Nanobody mutations at the surface of a Campylobacterota TRX domain

A lone tryptophan sits in a loop between the strand and the helix that form the binding site on the target, the spermatogenesis-associated protein 20-like TRX domain-containing protein from Campylobacterota. All structures and outcomes here come from comparing computed models, not from measurement.

Target sequence: MGTYLYDFDEEIVKQKSVKFEGFEKALQRAKKEDKIIMIEAMSRTCHFCRKMEREVMIDTEVIRAIERDFIPVSIDISTHALPLGLKAELTPSFIFIDKYGNVLGNIPGAWGKQDFLALLKEAKEAAKSKKAKK

Starting nanobody (VHH), numbered sequentially along the chain: QVQLVESGGRLVQTGGSLRLSCAASGDISNIYIMGWFRQAPGKEREFVAAIGLFLFLDYYADSVAGRFTISRDNAKNTVALQMNSLKPEDTAIYYCAARRSPSRDAPYDYWGQGTQVTVSS

The two are predicted to dock like this:
């Protein structure tokens, strides 16, 4: 039995992780709160996904940035399909969807803290750009 | 690595239009932003426009906003700059550039050789 797969280091990391919601609930909340849905396409065996969780997703500055402007959704693509017919070629991938259901981007790969914060900022700019055009 | 090759620079009249292209080749999987810079004789290189390759976002320097449009052709791994209502002050060597970082403060990692645009009166 693989007791190492459930060691306390993983549990400690998950205690500080950003809370993730199901997509249907996320869409309803995004409309109500005027936020952007952020889907993390992941898998349980994804090394880079676990590295991001331990090094980036637990960071207080990252958590605050996500909670301020985003509705996070985590989907294990080894067991579940992505919504809206979306595909992810590798894990992790980050998919940003506005409150109207428009895809703002589908970004492959894992990120360090500073680049991830920059990506969140650019996703907000992408959402603003669509608003300004309307 | 990544190679960027610009094309389309030429002489045009004031008020005219011109389309530049940039072809990217090599290990392009890590490129998230592509853009254009320009340098007039005796001046510093300045930002013109940028586009996200995986995020639907484009942005422009104030001096070209409304006249220039950056776009992508994914089938050919190319980025284009459509330049309308050209002015003599748009005369410069135009450089294609690419970077891995999403941060607008990050330096661009790859540069093309440049293509000359000359706008005459």
């Amino acid at each position: 039995m693989g007791t190492y797969l459930y060691d306390f280091d993983e549990e400690i990391v998950k205690q500080k992780s950003v809370k993730f919601e199901g997509f249907e609930k996320a869409l309803q909340r995004a409309k109500k709160e005027d936020k952007i849905i952020m889907i993390e396409a992941m898998s349980r065996t994804c090394h880079f996904c676990r590295k991001m969780e331990r090094e980036v997703m637990i960071d207080t500055e990252v958590i605050r940035a996500i909670e301020r402007d985003f509705i996070p959704v985590s989907i294990d693509i080894s067991t579940h399909a992505l919504p809206l017919g979306l595909k992810a070629e590798l894990t992790p991938s980050f998919i940003f969807i506005d409150k109207y259901g428009n895809v703002l981007g589908n970004i492959p790969g894992a990120w360090g803290k500073q680049d991830f914060l920059a990506l969140l900022k650019e996703a907000k700019e992408a959402a603003k750009s669509k608003k300004a055009k309307k | 690595q990544v190679q960027l090759v610009e094309s389309g620079g030429r002489l045009v009249q004031t008020g005219g239009s011109l389309r530049l292209s940039c072809a990217a080749s090599g290990d392009i999987s890590n490129i998230y932003i592509m853009g254009w810079f320009r340098q007039a004789p005796g001046k510093e290189r300045e930002f013109v426009a940028a586009i996200g390759l995986f995020l639907f976002l484009d942005y422009y320097a104030d001096s070209v906003a409304g006249r220039f449009t950056i776009s992508r052709d994914n089938a050919k791994n190319t980025v284009a700059l459509q330049m309308n209502s050209l002015k003599p002050e748009d005369t410069a060597i135009y450089y294609c550039a690419a970077r891995r970082s999403p941060s607008r403060d990050a330096p661009y990692d790859y540069w093309g050789q440049g293509t000359q645009v000359t706008v005459s009166s």

That tryptophan is target Trp111. The strand runs from Leu104 to Pro108, and the helix mixes acidic Asp115, Glu122 and Glu125 with nonpolar Ala118, Leu119, Ala123 and Ala126. Each design is made from, and compared with, the best so far, called the incumbent. Mutated residues always belong to the binder.

Design 1 carries F56V in CDR2 with P102H and S103V in CDR3. Phe56 rests on target Val103 and Leu104, Pro102 on target Trp111, Asp115, Ala118 and Leu119, and Ser103 grazes target Ala118. The predicted affinity trails the incumbent's by a wide margin. His102 hydrogen-bonds to target Glu122, binder Arg104 loses its salt bridge to that glutamate, and Val56 gives up target Val103. The histidine may displace the arginine, although no mutation is isolated.

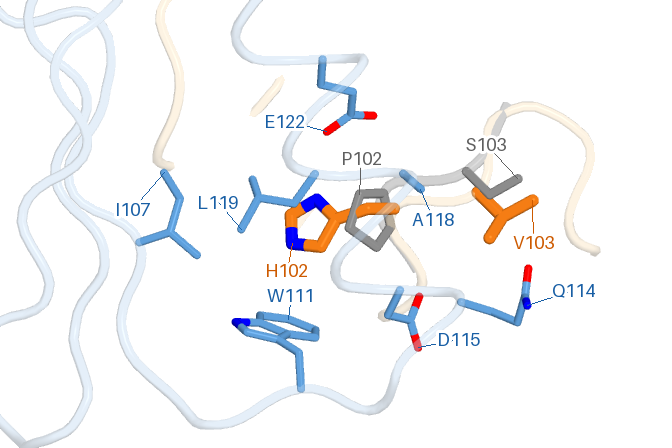
P102H and S103V near target Trp111, Asp115 and Glu122, with old side chains gray, new ones orange and target residues blue. Throughout, dashed lines are the polar contacts of just the one model drawn; the text goes by what most predictions agree on, which may be fewer bonds.

Design 2 combines F56I, S101T and R104I. Phe56 forms a backbone hydrogen bond with target Leu104, Ser101 hydrogen-bonds to target Asp115, and Arg104 pairs with target Glu122. This binder is predicted to bind far more weakly than the incumbent. It has no reliable placement, but isoleucine cannot form a salt bridge, which plausibly contributes.

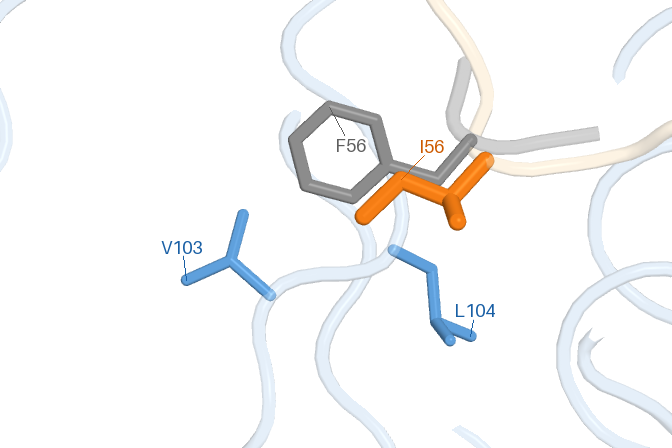
F56I beside target Val103 and Leu104.

Design 3 introduces Y32I, F54V and L55W. Tyr32, in CDR1, touches target Ile107, Pro108 and Trp111. Phe54 shares Ile107 and Pro108, while Leu55 lies against target Glu122, Ala123 and Ala126. In the model, the variant performs far worse than the incumbent. Its position is uncertain; shrinking the aromatic residues while enlarging position 55 may spoil the fit.

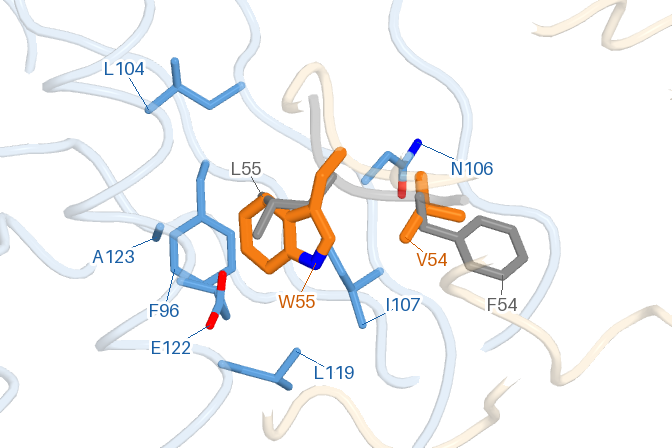
L55W and F54V among target Phe96, Asn106, Ile107 and Ala123.

Design 4 makes Y32F, F54N and F56P. Tyr32 hydrogen-bonds to the backbone of target Pro108, while Phe54 and Phe56 pair backbone to backbone with target Asn106 and Leu104. So mutated, the binder is expected to bind about as strongly as the incumbent, which stays. Phe32 shifts to target Leu119 and Glu122, Asn54 touches target Ile107, and Pro56 meets target Leu104 and Ala126. Binder Leu55 trades target Ala123 for Leu104. The former hydrogen bonds disappear, unsurprisingly for proline, which lacks an amide hydrogen, and the new packing may offset their loss.

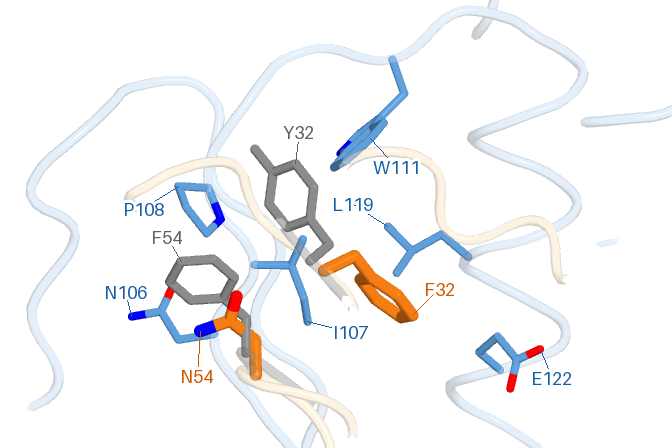
F54N and Y32F near target Asn106, Ile107, Pro108 and Leu119.

Design 5 carries L55E, F56Y and S103W. Leu55 leans on the target helix, Phe56 lies along the strand, and Ser103 only brushes target Ala118. The computed affinity falls far below the incumbent's. No dependable complex emerges, perhaps because Glu55 brings negative charge to a partly nonpolar surface beside target Glu122.

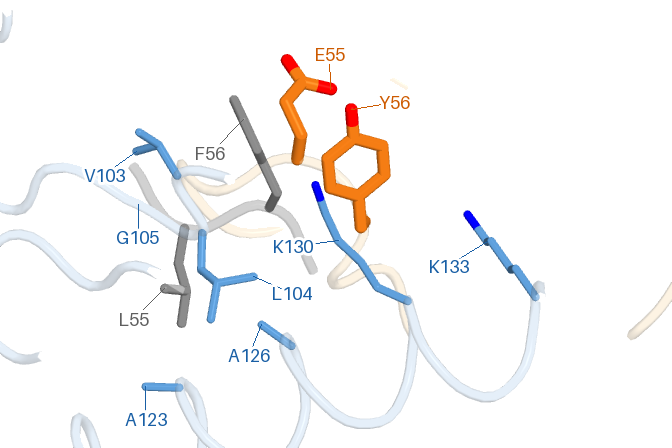
L55E and F56Y laid onto the incumbent's pose, near target Val103, Leu104, Ala123 and Ala126.

Design 6 combines L55Y, S101K and R104H. Leu55 and Arg104 both contact target Glu122, and Ser101 bonds to target Asp115. Modelled binding is much weaker than the incumbent's. The new contacts cannot be assigned, but tyrosine may crowd the helix, and a mostly neutral histidine is probably a poor substitute for arginine.

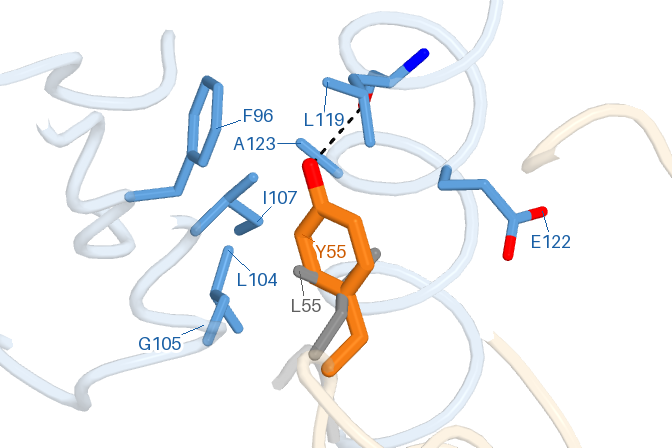
L55Y among target Phe96, Leu104, Ile107 and Glu122.

Design 7 introduces F54Y, F56L and L57F. Phe54 and Phe56 line the target strand, and Leu57 covers target Glu122, Glu125 and Ala126. The variant is predicted to perform worse than the incumbent. Tyr54 keeps the old contacts, Leu56 retains its backbone bond but loses its packing, and Phe57 lets go of target Glu125. Thinner side-chain contact is a likely cause.

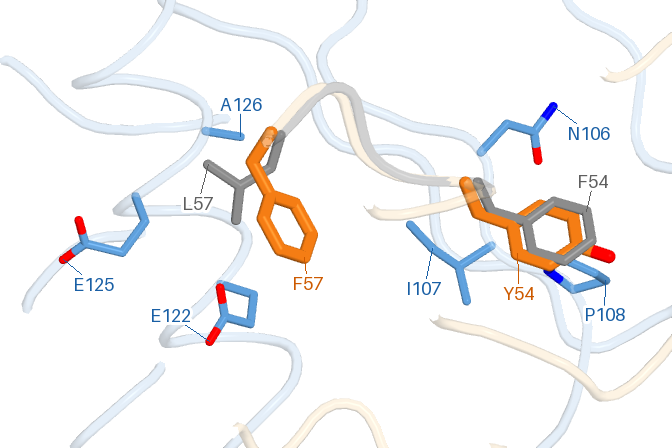
F54Y and L57F with target Ile107, Pro108, Glu122 and Glu125.

Design 8 makes Y32T, L55Y and F56G. Tyr32 sits against target Pro108 and Trp111, Leu55 against the helix, and Phe56 against target Val103 and Leu104. With these mutations, the binder is expected to bind far less strongly. The model cannot place it with confidence. Threonine and glycine remove much nonpolar surface, and glycine may also loosen CDR2.

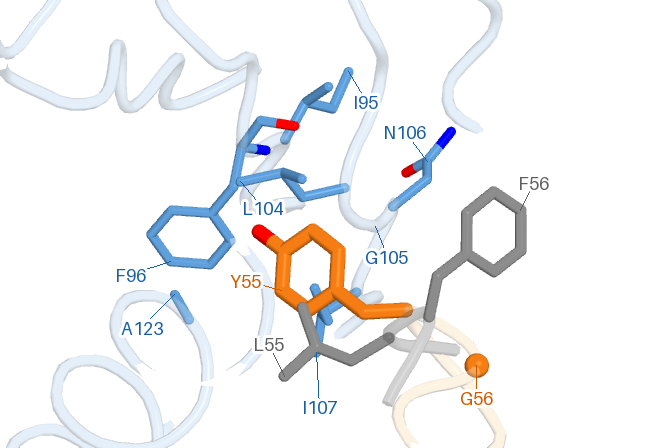
L55Y and F56G superposed on the incumbent's pose, near target Phe96, Leu104 and Ile107.

Design 9 carries F54Y, L57A and S103A. Phe54 touches target Ile107 and Pro108, Leu57 spans target Glu122, Glu125 and Ala126, and Ser103 skims target Ala118. The predicted affinity trails the incumbent's. Tyr54 and Ala103 preserve their predecessors' contacts, but Ala57 reaches only Ala126. Lost helix coverage may explain the decline, though a cost from F54Y, shared with design 7, cannot be excluded.

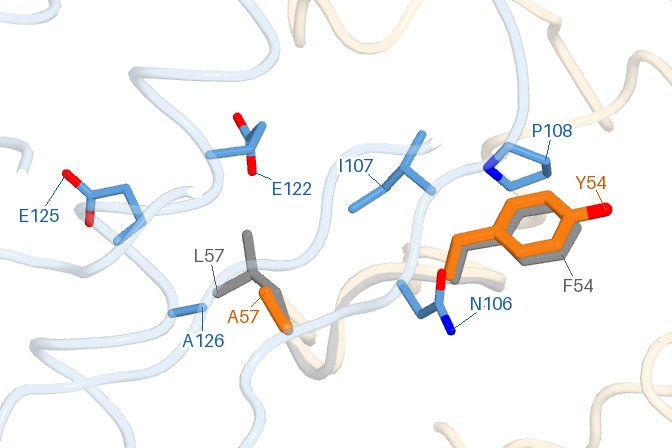
F54Y and L57A with target Ile107, Pro108, Glu125 and Ala126.

Design 10 combines F54I, L55D and S103A. Phe54 pairs with the backbone of target Asn106, Leu55 meets target Glu122, Ala123 and Ala126, and Ser103 is peripheral. This binder is computed to bind far more weakly than the incumbent. Its pose is unresolved. As in design 5, an acid at position 55 probably pays for both shedding water and approaching target Glu122.

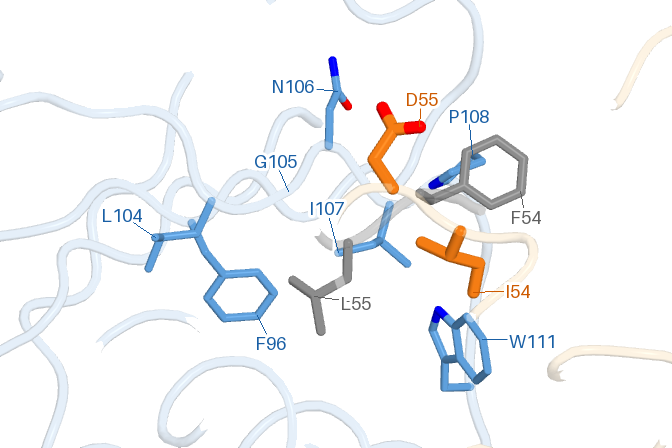
F54I and L55D near target Leu104, Asn106, Ile107 and Pro108.

Design 11 introduces Y32F, L53M and F54N. Tyr32 and Phe54 both lie on target Ile107 and Pro108, whereas Leu53 has no consistent target contact. In the model, the variant performs better than the incumbent and replaces it, carrying all three mutations forward. Phe32 moves to target Leu119 and Glu122, Asn54 keeps Ile107 and the backbone bond to target Asn106, and binder Leu55 gains target Leu104. Met53 stays off the interface. Losing the hydroxyl may free the ring at position 32 to settle on the helix, here without sacrificing strand pairing as in design 4. An indirect effect of Met53 is also possible.

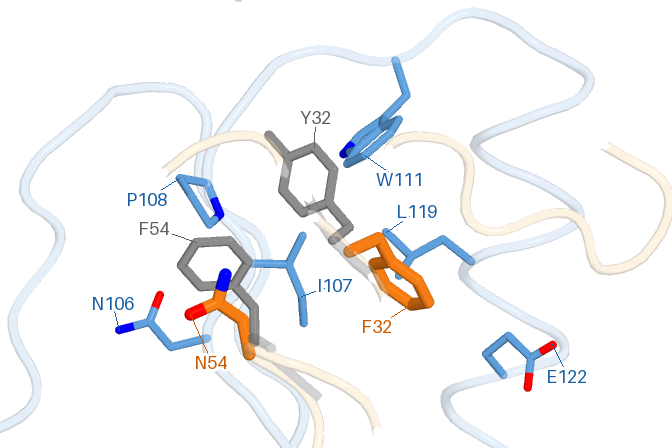
F54N and Y32F with target Asn106, Ile107, Leu119 and Glu122.

Design 12 makes L55N, S101D and S103P. Leu55 now bridges the helix and target Leu104 and Ile107, Ser101 bonds to target Asp115, and Ser103 grazes target Ala118. The mutated binder is expected to bind much less strongly than the incumbent. No trustworthy pose results. Asp101 may repel Asp115, Asn55 may be too polar, and proline could distort CDR3.

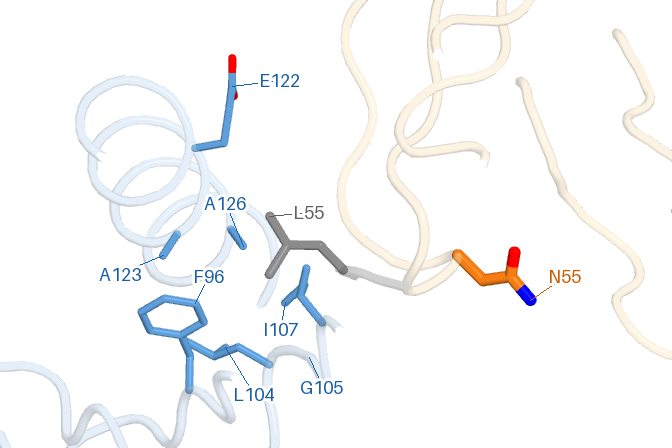
L55N laid onto the incumbent's pose, among target Leu104, Ile107, Glu122 and Ala126.

Design 13 carries L55Y, F56Q and P102W. Leu55 sits between the target strand and helix, Phe56 on target Leu104, and Pro102 against target Trp111 and the adjoining helix. The predicted affinity lies far below the incumbent's. The binding geometry is undetermined, but large rings at positions 55 and 102 may overfill spaces suited to compact residues.

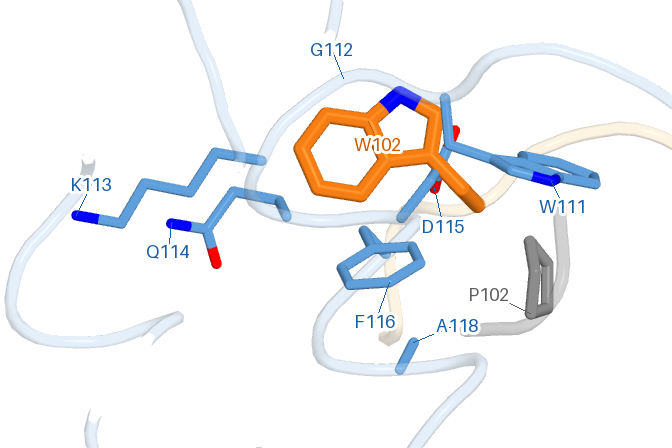
P102W superposed on the incumbent's pose, near target Trp111, Asp115 and Ala118.

Design 14 combines L55S, L57E and P102I. Both leucines touch target Glu122 and Ala126, Leu57 also reaches target Glu125, and Pro102 nestles beside target Trp111. Modelled binding is far weaker than the incumbent's. The nanobody finds no well-defined position. Serine likely forfeits nonpolar packing, and Glu57 would face like charges on the helix.

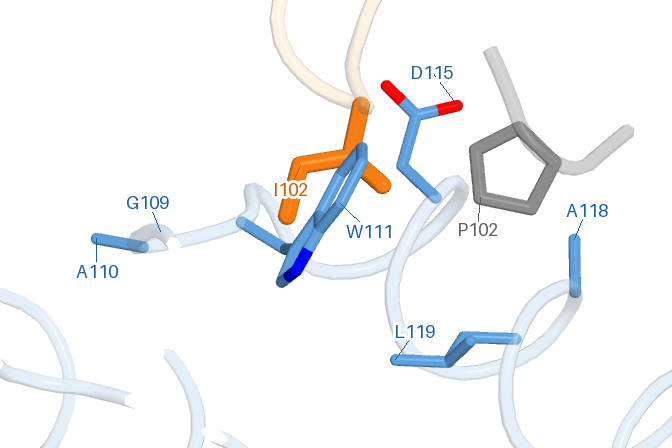
P102I laid onto the incumbent's pose, beside target Trp111, Asp115, Ala118 and Leu119.

Design 15 introduces I33A, L55I and F56V. Ile33 makes no lasting target contact, Leu55 touches target Leu104, Ile107, Glu122, Ala123 and Ala126, and Phe56 rests on Leu104. The variant is predicted to outperform the incumbent and takes its place with all three mutations. Ile55 contacts target Gly105, Ile107, Glu122 and Ala126. Val56 keeps its packing and backbone bond with Leu104 and adds target Lys131, while binder Phe32 gains Ile107. Beta-branched residues favor an extended backbone and may suit the strand pairing, although Ala33, still out of contact, could help indirectly.

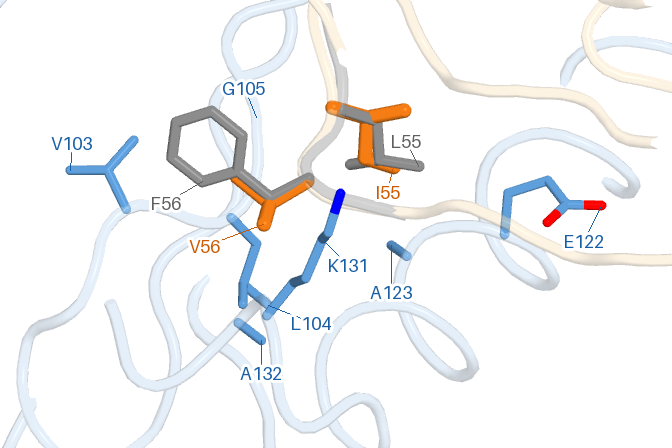
L55I and F56V among target Leu104, Gly105, Glu122 and Lys131.

Design 16 makes I51M, I55F and V56L. Ile51 has no stable target contact, Ile55 lies between strand and helix, and Val56 holds target Leu104 and Lys131. So changed, the binder is expected to bind less strongly than the incumbent. Met51 remains out of contact, and Phe55 reaches further, adding target Phe96, Leu104, Leu119 and Ala123. However, Leu56 disengages and binder Asn54 loses its backbone bond to target Asn106. The ring may wedge CDR2 away from the strand, though leucine at position 56 also lost packing in design 7.

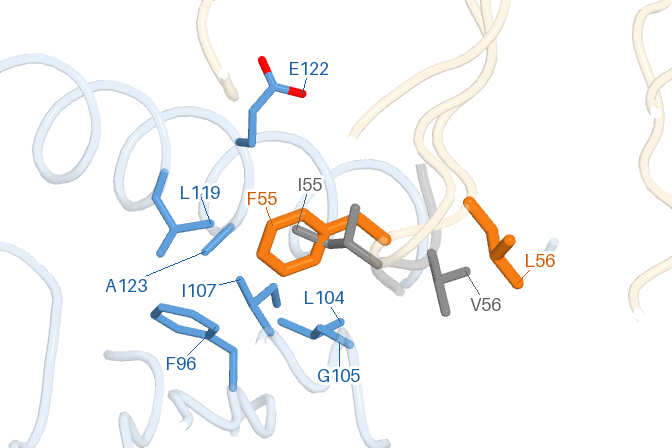
I55F and V56L near target Phe96, Leu104, Ile107 and Leu119.

The best design overall is design 15, predicted to bind far better than the starting nanobody. It carries Y32F, I33A, L53M, F54N, L55I and F56V, and its confidently modelled interface also includes a salt bridge from binder Asp58 to target Lys131.

Final sequence: QVQLVESGGRLVQTGGSLRLSCAASGDISNIFAMGWFRQAPGKEREFVAAIGMNIVLDYYADSVAGRFTISRDNAKNTVALQMNSLKPEDTAIYYCAARRSPSRDAPYDYWGQGTQVTVSS

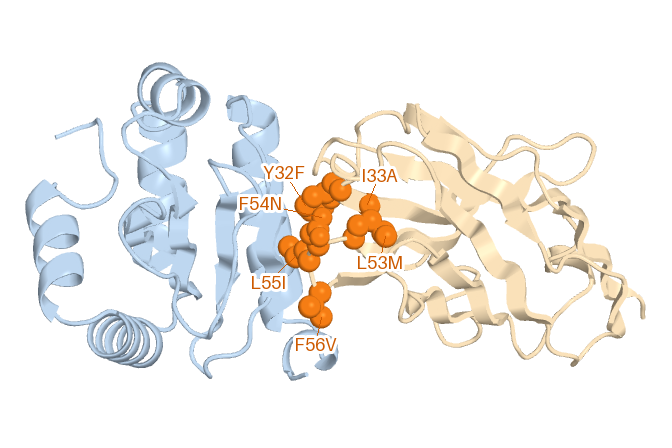
The final complex, with the target pale blue, the binder pale orange and side chains that differ from the start as orange spheres.

Against this target, the predictions favor a CDR2 whose backbone pairs with the strand, binder position 54 with target Asn106 and position 56 with target Leu104. Neither position needs a ring, as asparagine and valine serve in the best design. Between them, position 55 suits a medium aliphatic side chain, isoleucine or leucine, lying between strand and helix. Binder Phe32 covers target Ile107, Leu119 and Glu122, and binder Leu57 lies across target Glu122 and Glu125. In CDR3, the favored arrangement keeps compact Pro102 against target Trp111, Ser101 bonded to target Asp115, and Arg104 paired with target Glu122.

The predictions disfavor aromatic, polar or acidic residues at position 55, larger residues at 102, acids facing the acidic helix, loss of the arginine, and extra packing gained at the expense of strand pairing. Because the mutations come in groups, these preferences are inferences from combinations rather than effects of single residues.